# Editing an antibody Fv against TraJ

A leucine set among charged residues, on a helix just past a short loop, marks this site on the bacterial conjugal transfer protein TraJ. The binder is an antibody Fv modelled across that loop and the helices on either side. All structures and outcomes here are computed, so experiments might show something different.

Target sequence: MATDRIKVETYLNETEFSRLKELSAQLKLSRSELFRRLLMNSPLPNARDFEAAQAILDMLQINADLARLGNLLKLALDEPLSADLLRKYDDLAATIKSTQDELKDVVRKIDRTIARGAK

Starting Fv: VH: QVQLVQSGAEVKKPGASVKVSCKASGYTFTTLLIHWVRQAPGQGLEWMGRIIVALGYAKYAPRLQDRVTMTRDTSTSTVYMELSSLRSEDTAVYYCARNSDDDVSMLYWGQGTTVTVSS VL: DVVMTQSPLSLPVTLGQPASISCKSSQSLVNEDGTTYLNWFQQRPGQSPRRLIYEASKRDSGVPDRFSGSGSGTDFTLKISRVEAEDVGVYYCMQSLLERPTFGQGTRLEIK

Predicted structure:
């Protein structure tokens, strides 16, 4: 069917339009879809869940950077080393791993919170 | 406190491979630097290599580099040493040993694993 | 590689008498910070090695006072002031200055 939707126009003040743009961006919905969901009493995505999802993405980027540092450390470990330098590199490796594990734990906690959803 | 428990004795034919395990307990596994040392009957100690557990990255004695592989499994807190293309002169007791907190010296030793290579 | 040379290789001792084991390295074991990376290990019959001494002269926890280490640079000594029956075994020196440690040949201590 070509179209079965009726066009509706309205005017928003500056504050209302800013709020609309913010919600549309946070919820990743078009303006039209946002209006339709509000009218049909459909559940909206939780704005807190979008912020939590963005935090997860940021933490995964940090973890990828830590993995890159670990790979650079392997290059340094290929060189002949004193015992002192080996100890320092081993300590650094342990710190990288510990930080990655802590990030993964935080991500899992946040992910469980999102899975609770609209509860 | 810190314990290193190795796998049981093995009898192998020349040309085979052997994989010895070393399970760590009583400390944070990913902070460990694990050495492998072997001792032929009536002979002294020979360093085979070491693994940085946090990275899963190993360096080997040049004499053995072509035949030895060291790996780890963080889910079981276990390191492995695999020696391929076995010869009669590989008959030895194989030890894992971990570093102390402040250096790379071998403070804690596993109980040893006897590997016998005979035709 | 750093070569570690022990003497004697066999050391029969009478109970209650002192024992002395020499270890020489092919290069200085003194680090830039002044620390000397020489270790002594004891291996009792049928057992894993056990570290006795680190940093040339420091005893590990639980090591009896009768064990002492001394020396500097390239020349080191392990002394047992009064040998006991439980001291039977093989003693190794090991350098830990470099990432690849190296061991002496071992000194077998036996009771006469």
């Amino acid at each position: 069917m070509a179209t079965d939707r009726i066009k509706v126009e309205t005017y928003l003040n500056e504050t209302e339009f800013s709020r609309l743009k913010e919600l549309s961006a946070q919820l990743k919905l078009s303006r039209s879809e946002l209006f339709r969901r509000l009218l049909m009493n459909s559940p909206l995505p939780n704005a807190r869940d979008f912020e939590a999802a963005q935090a997860i993405l940021d933490m995964l980027q940090i973890n990828a950077d830590l993995a890159r540092l670990g790979n650079l450390l392997k290059l340094a470990l290929d060189e002949p080393l004193s015992a002192d330098l080996l100890r320092k590199y081993d300590d650094l490796a342990a710190t990288i791993k510990s930080t990655q594990d802590e990030l993964k734990d935080v991500v899992r906690k946040i992910d469980r919170t999102i899975a609770r959803g609209a509860k | 406190q810190v314990q290193l428990v190795q796998s049981g004795a093995e009898v192998k034919k020349p040309g085979a491979s052997v994989k010895v395990s070393c399970k760590a307990s009583g400390y944070t596994f990913t902070t460990l630097l694990i050495h492998w040392v072997r001792q032929a009957p009536g002979q002294g100690l020979e360093w085979m290599g070491r693994i940085i557990v946090a990275l899963g990255y190993a360096k080997y004695a040049p004499r053995l580099q072509d035949r030895v592989t060291m790996t780890r499994d963080t889910s079981t807190s276990t390191v492995y040493m695999e020696l391929s293309s076995l010869r009669s002169e590989d008959t030895a007791v194989y030890y894992c040993a971990r570093n102390s907190d402040d250096d790379v010296s071998m403070l804690y030793w596993g109980q040893g694993t006897t590997v016998t290579v005979s035709s | 590689d750093v070569v570690m040379t022990q003497s004697p290789l066999s050391l029969p001792v009478t109970l209650g008498q002192p024992a002395s084991i020499s270890c020489k390295s092919s290069q200085s074991l003194v680090n830039e910070d002044g620390t000397t990376y020489l270790n002594w290990f004891q291996q009792r019959p049928g057992q894993s090695p056990r570290r006795l001494i680190y940093e040339a002269s420091k005893r590990d926890s639980g090591v009896p006072d009768r064990f002492s280490g001394s020396g500097s640079g390239t020349d080191f000594t392990l002394k047992i002031s009064r040998v006991e029956a439980e001291d039977v075994g093989v003693y190794y020196c090991m350098q830990s200055l470099l990432e690849r440690p190296t061991f002496g040949q071992g000194t077998r201590l036996e009771i006469k």

Numbering runs sequentially along each chain and follows no antibody scheme. Binder residues are marked heavy or light, and all others, including that leucine, L86, belong to the target. Each round is built on, and compared with, the best design so far.

## Round 1: heavy N99F and light S96N

Q: What happens when the starting Fv takes heavy N99F and light S96N?

A: It ranks higher, and both edits carry forward. Heavy N99 in CDR-H3 only grazes target D90, and the phenylalanine finds no lasting partner. Light position 96 in CDR-L3 brushes A83 before and after. These contacts do not explain the gain.

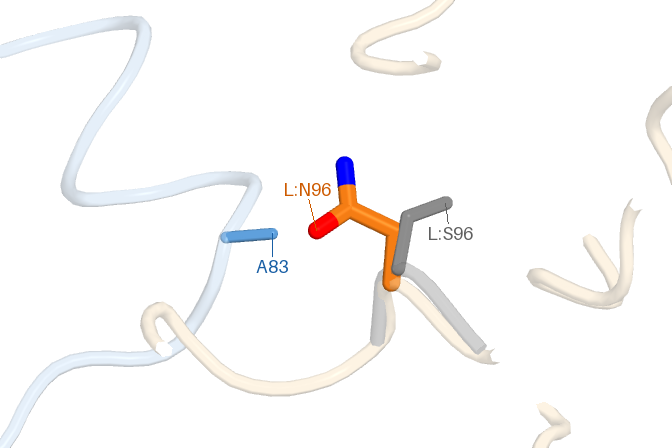
Light S96N beside target A83, with the old side chain in gray, the new one in orange and the target in blue. In every panel, a dashed line is a polar contact in that particular model; the discussion ignores those that don't recur across predictions.

## Round 2: heavy T31K/L33K

Q: How does CDR-H1 respond to two lysines, heavy T31K/L33K?

A: The variant is far less likely to bind, by the model, and is dropped. Heavy T31 rests on target A94 and heavy L33 on L86, but the edited Fv cannot be placed reliably. Charged groups probably suit these nonpolar partners poorly, though either lysine could be responsible.

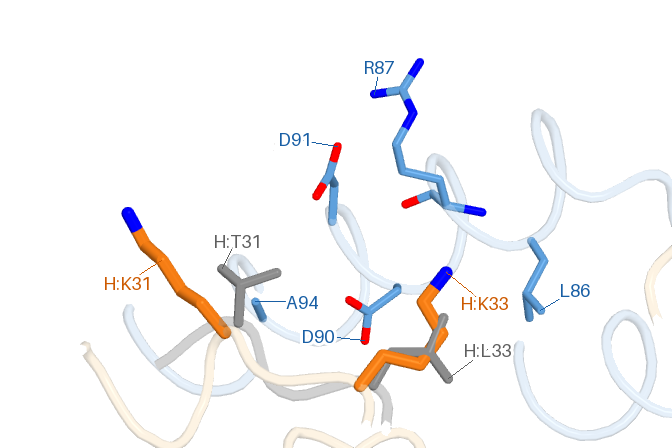
Heavy T31K/L33K laid onto the earlier pose, near target L86, D90 and A94.

## Round 3: heavy D101E

Q: What comes of lengthening an acid in CDR-H3 with heavy D101E?

A: The design ranks about the same, so aspartate stays. Either side chain only skims target R87, and the extra reach of glutamate yields no salt bridge.

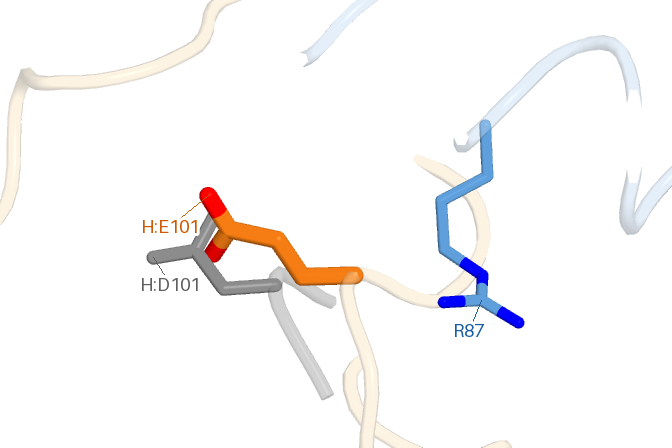
Heavy D101E beside target R87.

## Round 4: heavy Y57L and light Y37N

Q: What if two tyrosines are replaced, through heavy Y57L and light Y37N?

A: The pair is expected to hurt and is not kept. Heavy Y57 in CDR-H2 lies against target K74, L77 and D78 and hydrogen bonds to D78. Leucine, which has no hydroxyl, keeps only K74 and L77. In CDR-L1, light N37 loses the tyrosine's faint touch on D84, and light D33 now sits near that like charge. Either edit could account for the decline.

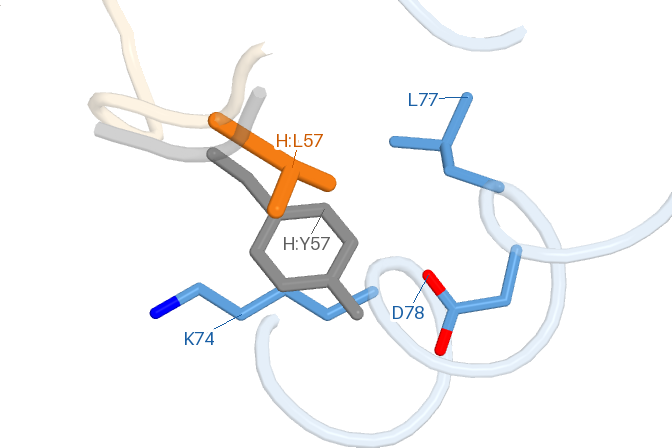
Heavy Y57L with target K74, L77 and D78.

## Round 5: heavy R50V

Q: How does the design fare with heavy R50V in CDR-H2?

A: It ranks far lower, and arginine is retained. Heavy R50 makes only glancing contact with target L77 and L86, yet with valine the model finds no dependable pose. Such light contacts cannot explain so large a loss. The long side chain may instead support neighbouring binder loops.

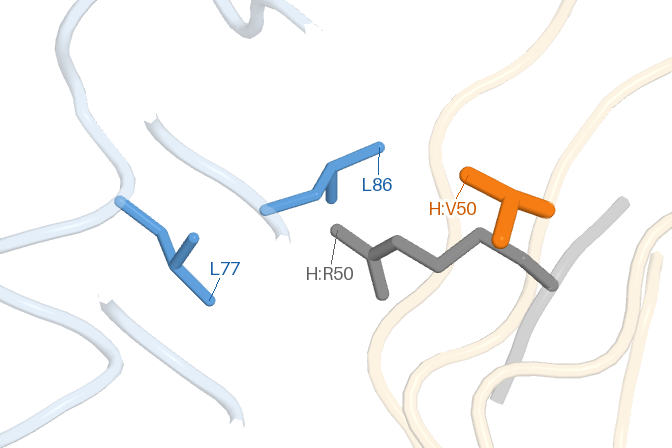
Heavy R50V near target L77 and L86.

## Round 6: light A56V/N96S

Q: What follows from light A56V/N96S, which enlarges a CDR-L2 residue and returns serine to CDR-L3?

A: The pair is expected to help, and both edits join heavy N99F in the best design so far. Light position 56 has no steady target partner in either form, and light position 96 still just brushes A83. The contacts leave the gain unexplained, and neither edit can be credited alone.

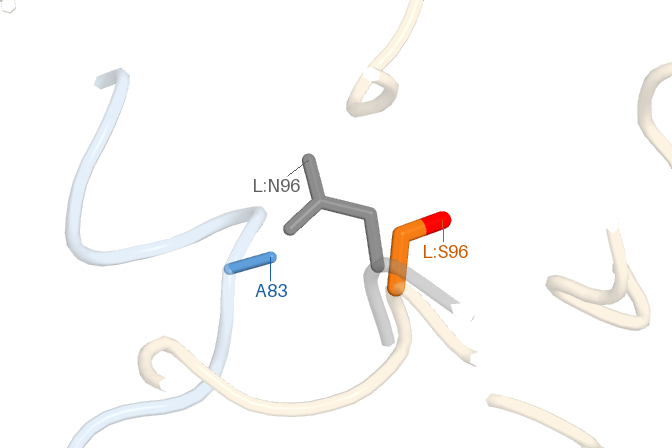
Light N96S next to target A83.

## Round 7: heavy L32R

Q: What does heavy L32R do in CDR-H1?

A: It is predicted to stabilize the complex and carries forward. Leucine scarcely reaches target D90, whereas arginine forms a salt bridge with D91, although it also approaches the positive R87. Elsewhere, heavy L33 gains a backbone hydrogen bond to D90, heavy I52 meets D90, and heavy F99 settles against L86. The salt bridge and closer fit probably outweigh the repulsion.

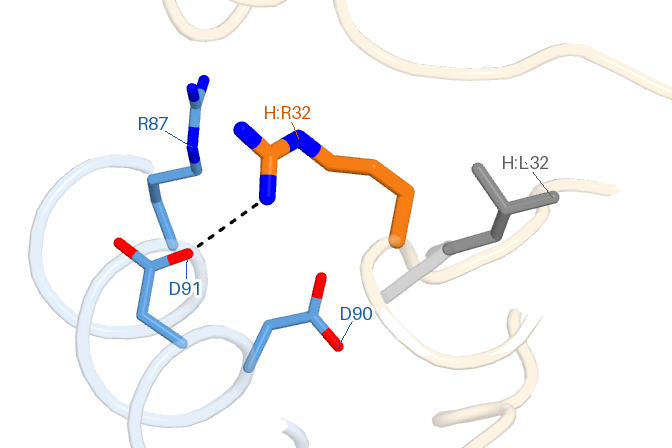
Heavy L32R with target R87, D90 and D91.

## Round 8: heavy A54W/D101W

Q: What is the effect of tryptophans in CDR-H2 and CDR-H3, heavy A54W/D101W?

A: The variant is expected to be a much weaker binder and is set aside. Heavy W54 adds target A94 to the alanine's contacts with A93 and K97. Heavy W101 keeps the backbone hydrogen bond to R87, lies across R87, D90 and D91, and bonds to D90. However, heavy R32 loses its salt bridge with D91, and heavy T30 leaves K97. The bulky rings seem to displace interactions worth more than those they add.

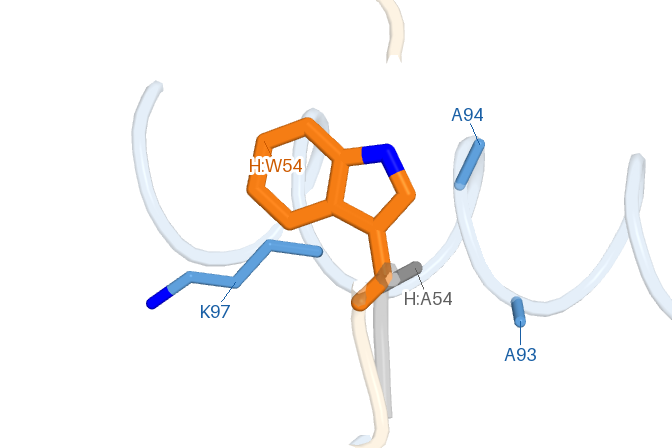
Heavy A54W against target A93, A94 and K97.

## Round 9: light E99L

Q: Where does light E99L, in CDR-L3, leave the design?

A: It is far less likely to bind, by the model, so glutamate stays. Light E99 pairs backbone to backbone with target L81, makes a further hydrogen bond to that backbone, and nestles against L81 and L86. The leucine variant has no trustworthy pose. A leucine side chain cannot hydrogen bond, which suggests that a polar hold on the target loop matters.

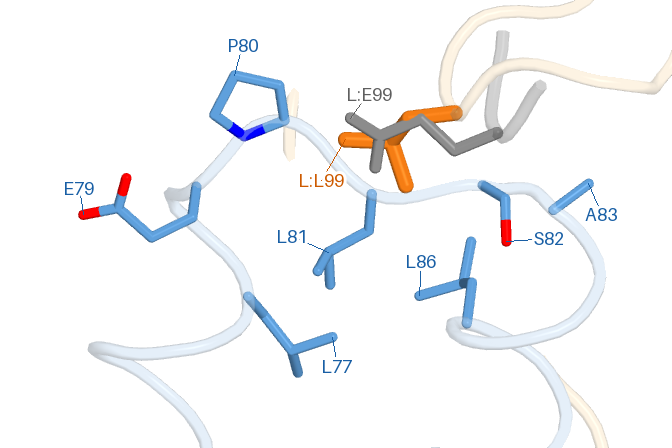
Light E99L by the target loop from E79 to S82, with L77, A83 and L86.

## Round 10: heavy I52R/A54D

Q: How does CDR-H2 take the two charges of heavy I52R/A54D?

A: They are predicted to destabilize the complex severely, and neither is kept. Heavy I52 sits against target L77 and D90, and heavy A54 against A93 and K97. Although the new charges might seem to complement D90 and K97, no convincing arrangement emerges. Burying charge beside L77 and A93 may cost too much, or the larger side chains may not fit.

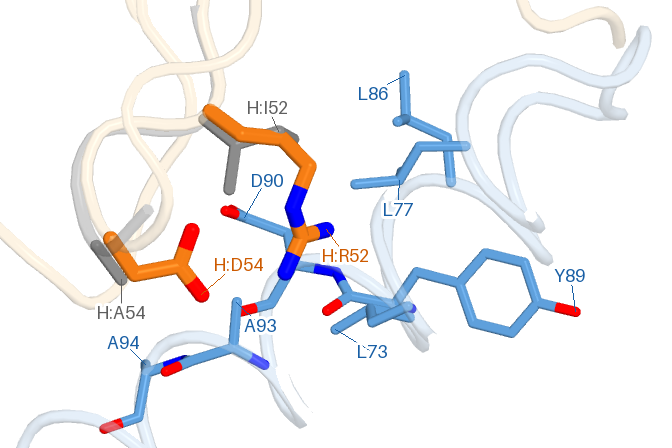
Heavy I52R/A54D laid onto the earlier pose, among target L73, L77, D90 and A93.

## Round 11: heavy L33Y/Y57E

Q: What about heavy L33Y/Y57E, which adds a ring to CDR-H1 and an acid to CDR-H2?

A: This variant ranks far lower and is discarded. Beforehand, heavy L33 fits against target L86 and D90, its backbone bonded to D90, while heavy Y57 spans K74, L77 and D78. Afterwards the pose is too uncertain to read. Tyrosine could crowd the first site, and glutamate could repel D78 at the second.

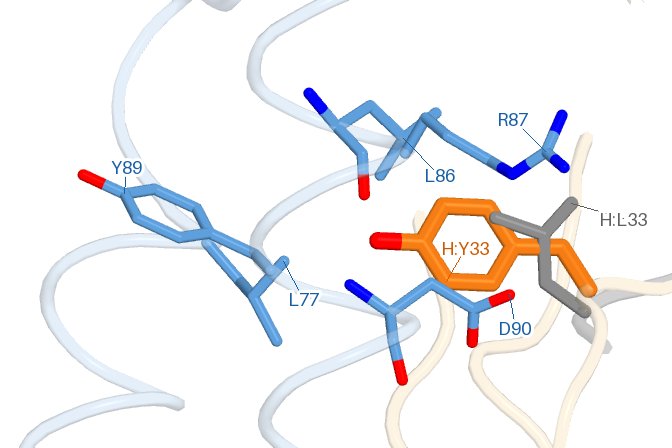
Heavy L33Y overlaid on the earlier pose, near target L77, L86 and D90.

## Round 12: heavy Y57R/D102L

Q: What results from heavy Y57R/D102L?

A: The Fv is expected to be a weaker binder, and the edits are left behind. Heavy R57 keeps target K74 and forms a salt bridge with D78, but gives up the tyrosine's contact with L77. Heavy position 102 in CDR-H3 only grazes R87 either way. Heavy T30 also loses K97, and light Y37 loses D84. The new charge pair apparently fails to offset these losses.

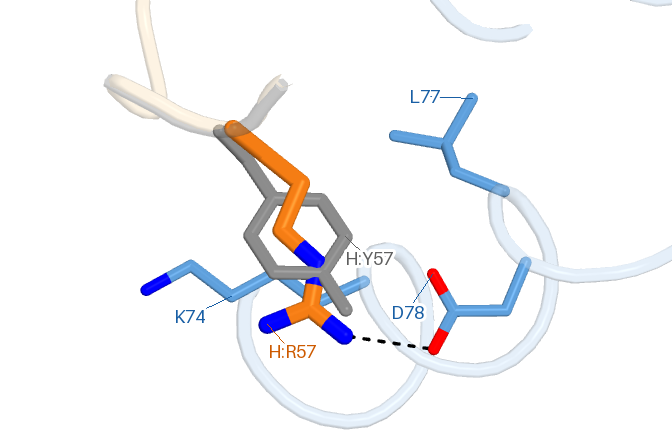
Heavy Y57R facing target K74, L77 and D78.

## Round 13: light Y37R

Q: How does light Y37R in CDR-L1 compare?

A: It is expected neither to help nor to hurt appreciably, and tyrosine remains. In the best design so far, light Y37 leans on target D84 and hydrogen bonds to it. Arginine substitutes a salt bridge with the same acid, which looks like an even trade.

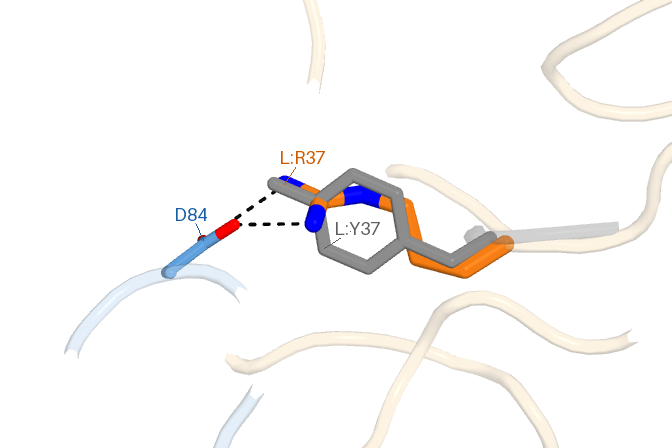
Light Y37R beside target D84.

## Round 14: heavy I52V/Y57H

Q: What happens when two CDR-H2 side chains shrink, in heavy I52V/Y57H?

A: The ranking is essentially unchanged, and the edits are not adopted. Heavy V52 keeps target L77 but loses D90. Heavy H57, like tyrosine, touches K74 and L77 and hydrogen bonds to D78, and it adds a bond to the K74 backbone. Heavy R50 gains a bond to the L77 backbone and light E99 meets P80, while heavy F99 leaves L86. Gains and losses appear to cancel.

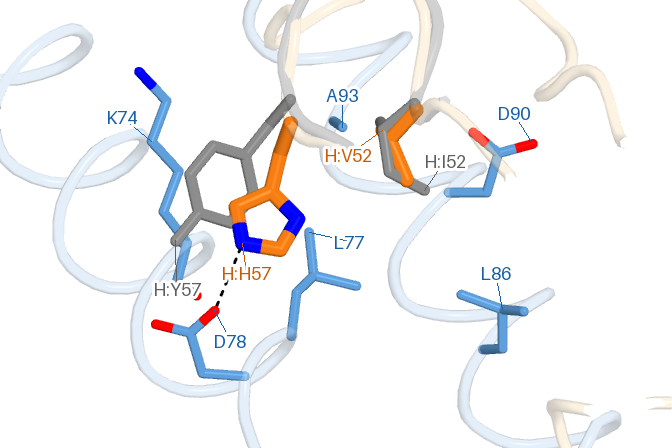
Heavy I52V/Y57H with target K74, L77, D78 and D90.

## Round 15: heavy L55G and light L97I

Q: What do heavy L55G in CDR-H2 and light L97I in CDR-L3 do together?

A: They are predicted to destabilize the complex, so both leucines stay. Heavy L55 covers target L73, K74 and A93, and glycine holds none of them. Heavy A54 picks up A94, but heavy Y57 loses D78 and heavy T30 loses K97. Light I97 preserves the backbone bond with A83, making the glycine the likelier cause, though it is not tested alone.

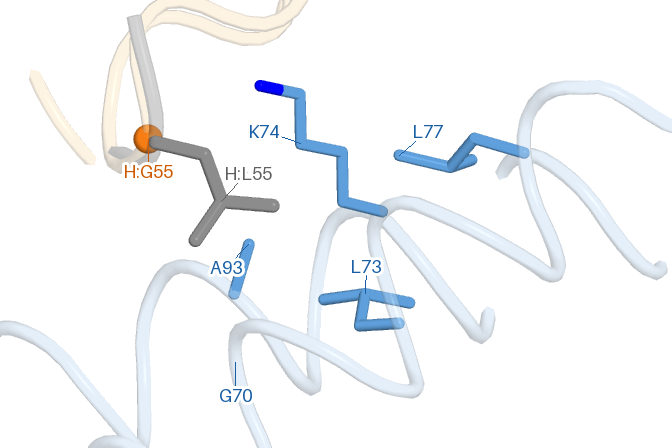
Heavy L55G near target L73, K74 and A93.

## Round 16: heavy R50K/S100K

Q: How do lysines fare in CDR-H2 and CDR-H3, as heavy R50K/S100K?

A: The variant ranks lower and is not carried forward. Heavy K50 presses on target L86, which arginine only brushes, but heavy K100 lacks the serine's backbone hydrogen bond to R87. Heavy I52 also slips off D90, and heavy Y57 no longer rests against D78. A looser fit along both helices is a plausible reason, with the share of each edit unknown.

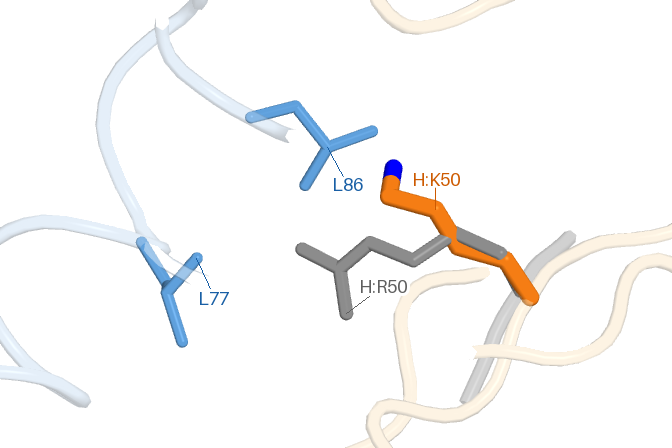
Heavy R50K beside target L77 and L86.

## The best design overall

The best design is the one from round 7, which differs from the start by heavy L32R/N99F and light A56V. It ranks far higher than the starting Fv, and its interface is predicted with confidence.

Final Fv: VH: QVQLVQSGAEVKKPGASVKVSCKASGYTFTTRLIHWVRQAPGQGLEWMGRIIVALGYAKYAPRLQDRVTMTRDTSTSTVYMELSSLRSEDTAVYYCARFSDDDVSMLYWGQGTTVTVSS VL: DVVMTQSPLSLPVTLGQPASISCKSSQSLVNEDGTTYLNWFQQRPGQSPRRLIYEVSKRDSGVPDRFSGSGSGTDFTLKISRVEAEDVGVYYCMQSLLERPTFGQGTRLEIK

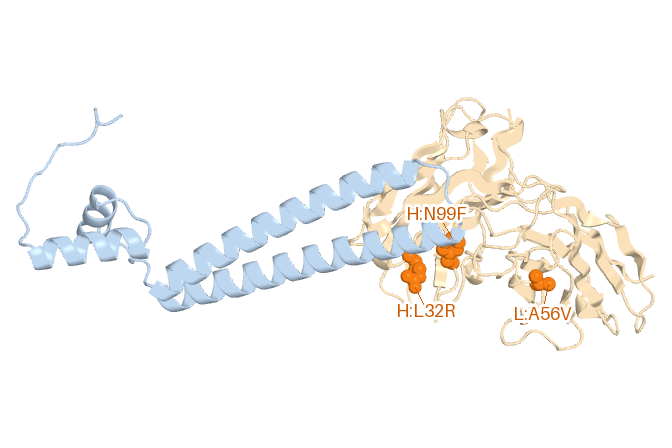
The whole final complex, with the target in pale blue, the binder in pale orange and the side chains that differ from the start as orange spheres.

## What TraJ wants from a binder

Along the target helix from A83 to K97, the predictions favor modest, uncharged side chains: heavy L33 on L86 and D90, heavy T31 on A94, and heavy A54 on A93 and K97. Beside them, they favor an arginine at heavy position 32 that reaches D91, the only edit expected to help when made alone.

On the other helix, they favor aliphatic cover from heavy L55 over L73 and K74, and from isoleucine or valine at heavy position 52 over L77. Heavy position 57 seems best served by a polar ring, tyrosine or histidine, that both touches L77 and hydrogen bonds to D78.

Around the target loop, the model prefers light E99 bonded to the L81 backbone, and accepts tyrosine or arginine at light position 37 opposite D84. It also prefers to keep heavy R50, despite that residue's slight contacts.

The predictions argue most directly against heavy R50V and light E99L, which swap charged side chains for aliphatic ones. With less certainty, since these edits come in pairs, they disfavor charge or bulk at heavy positions 31, 33, 52 and 54, and glycine at heavy position 55. An added contact or salt bridge is not expected to help much if existing interactions are lost to make it.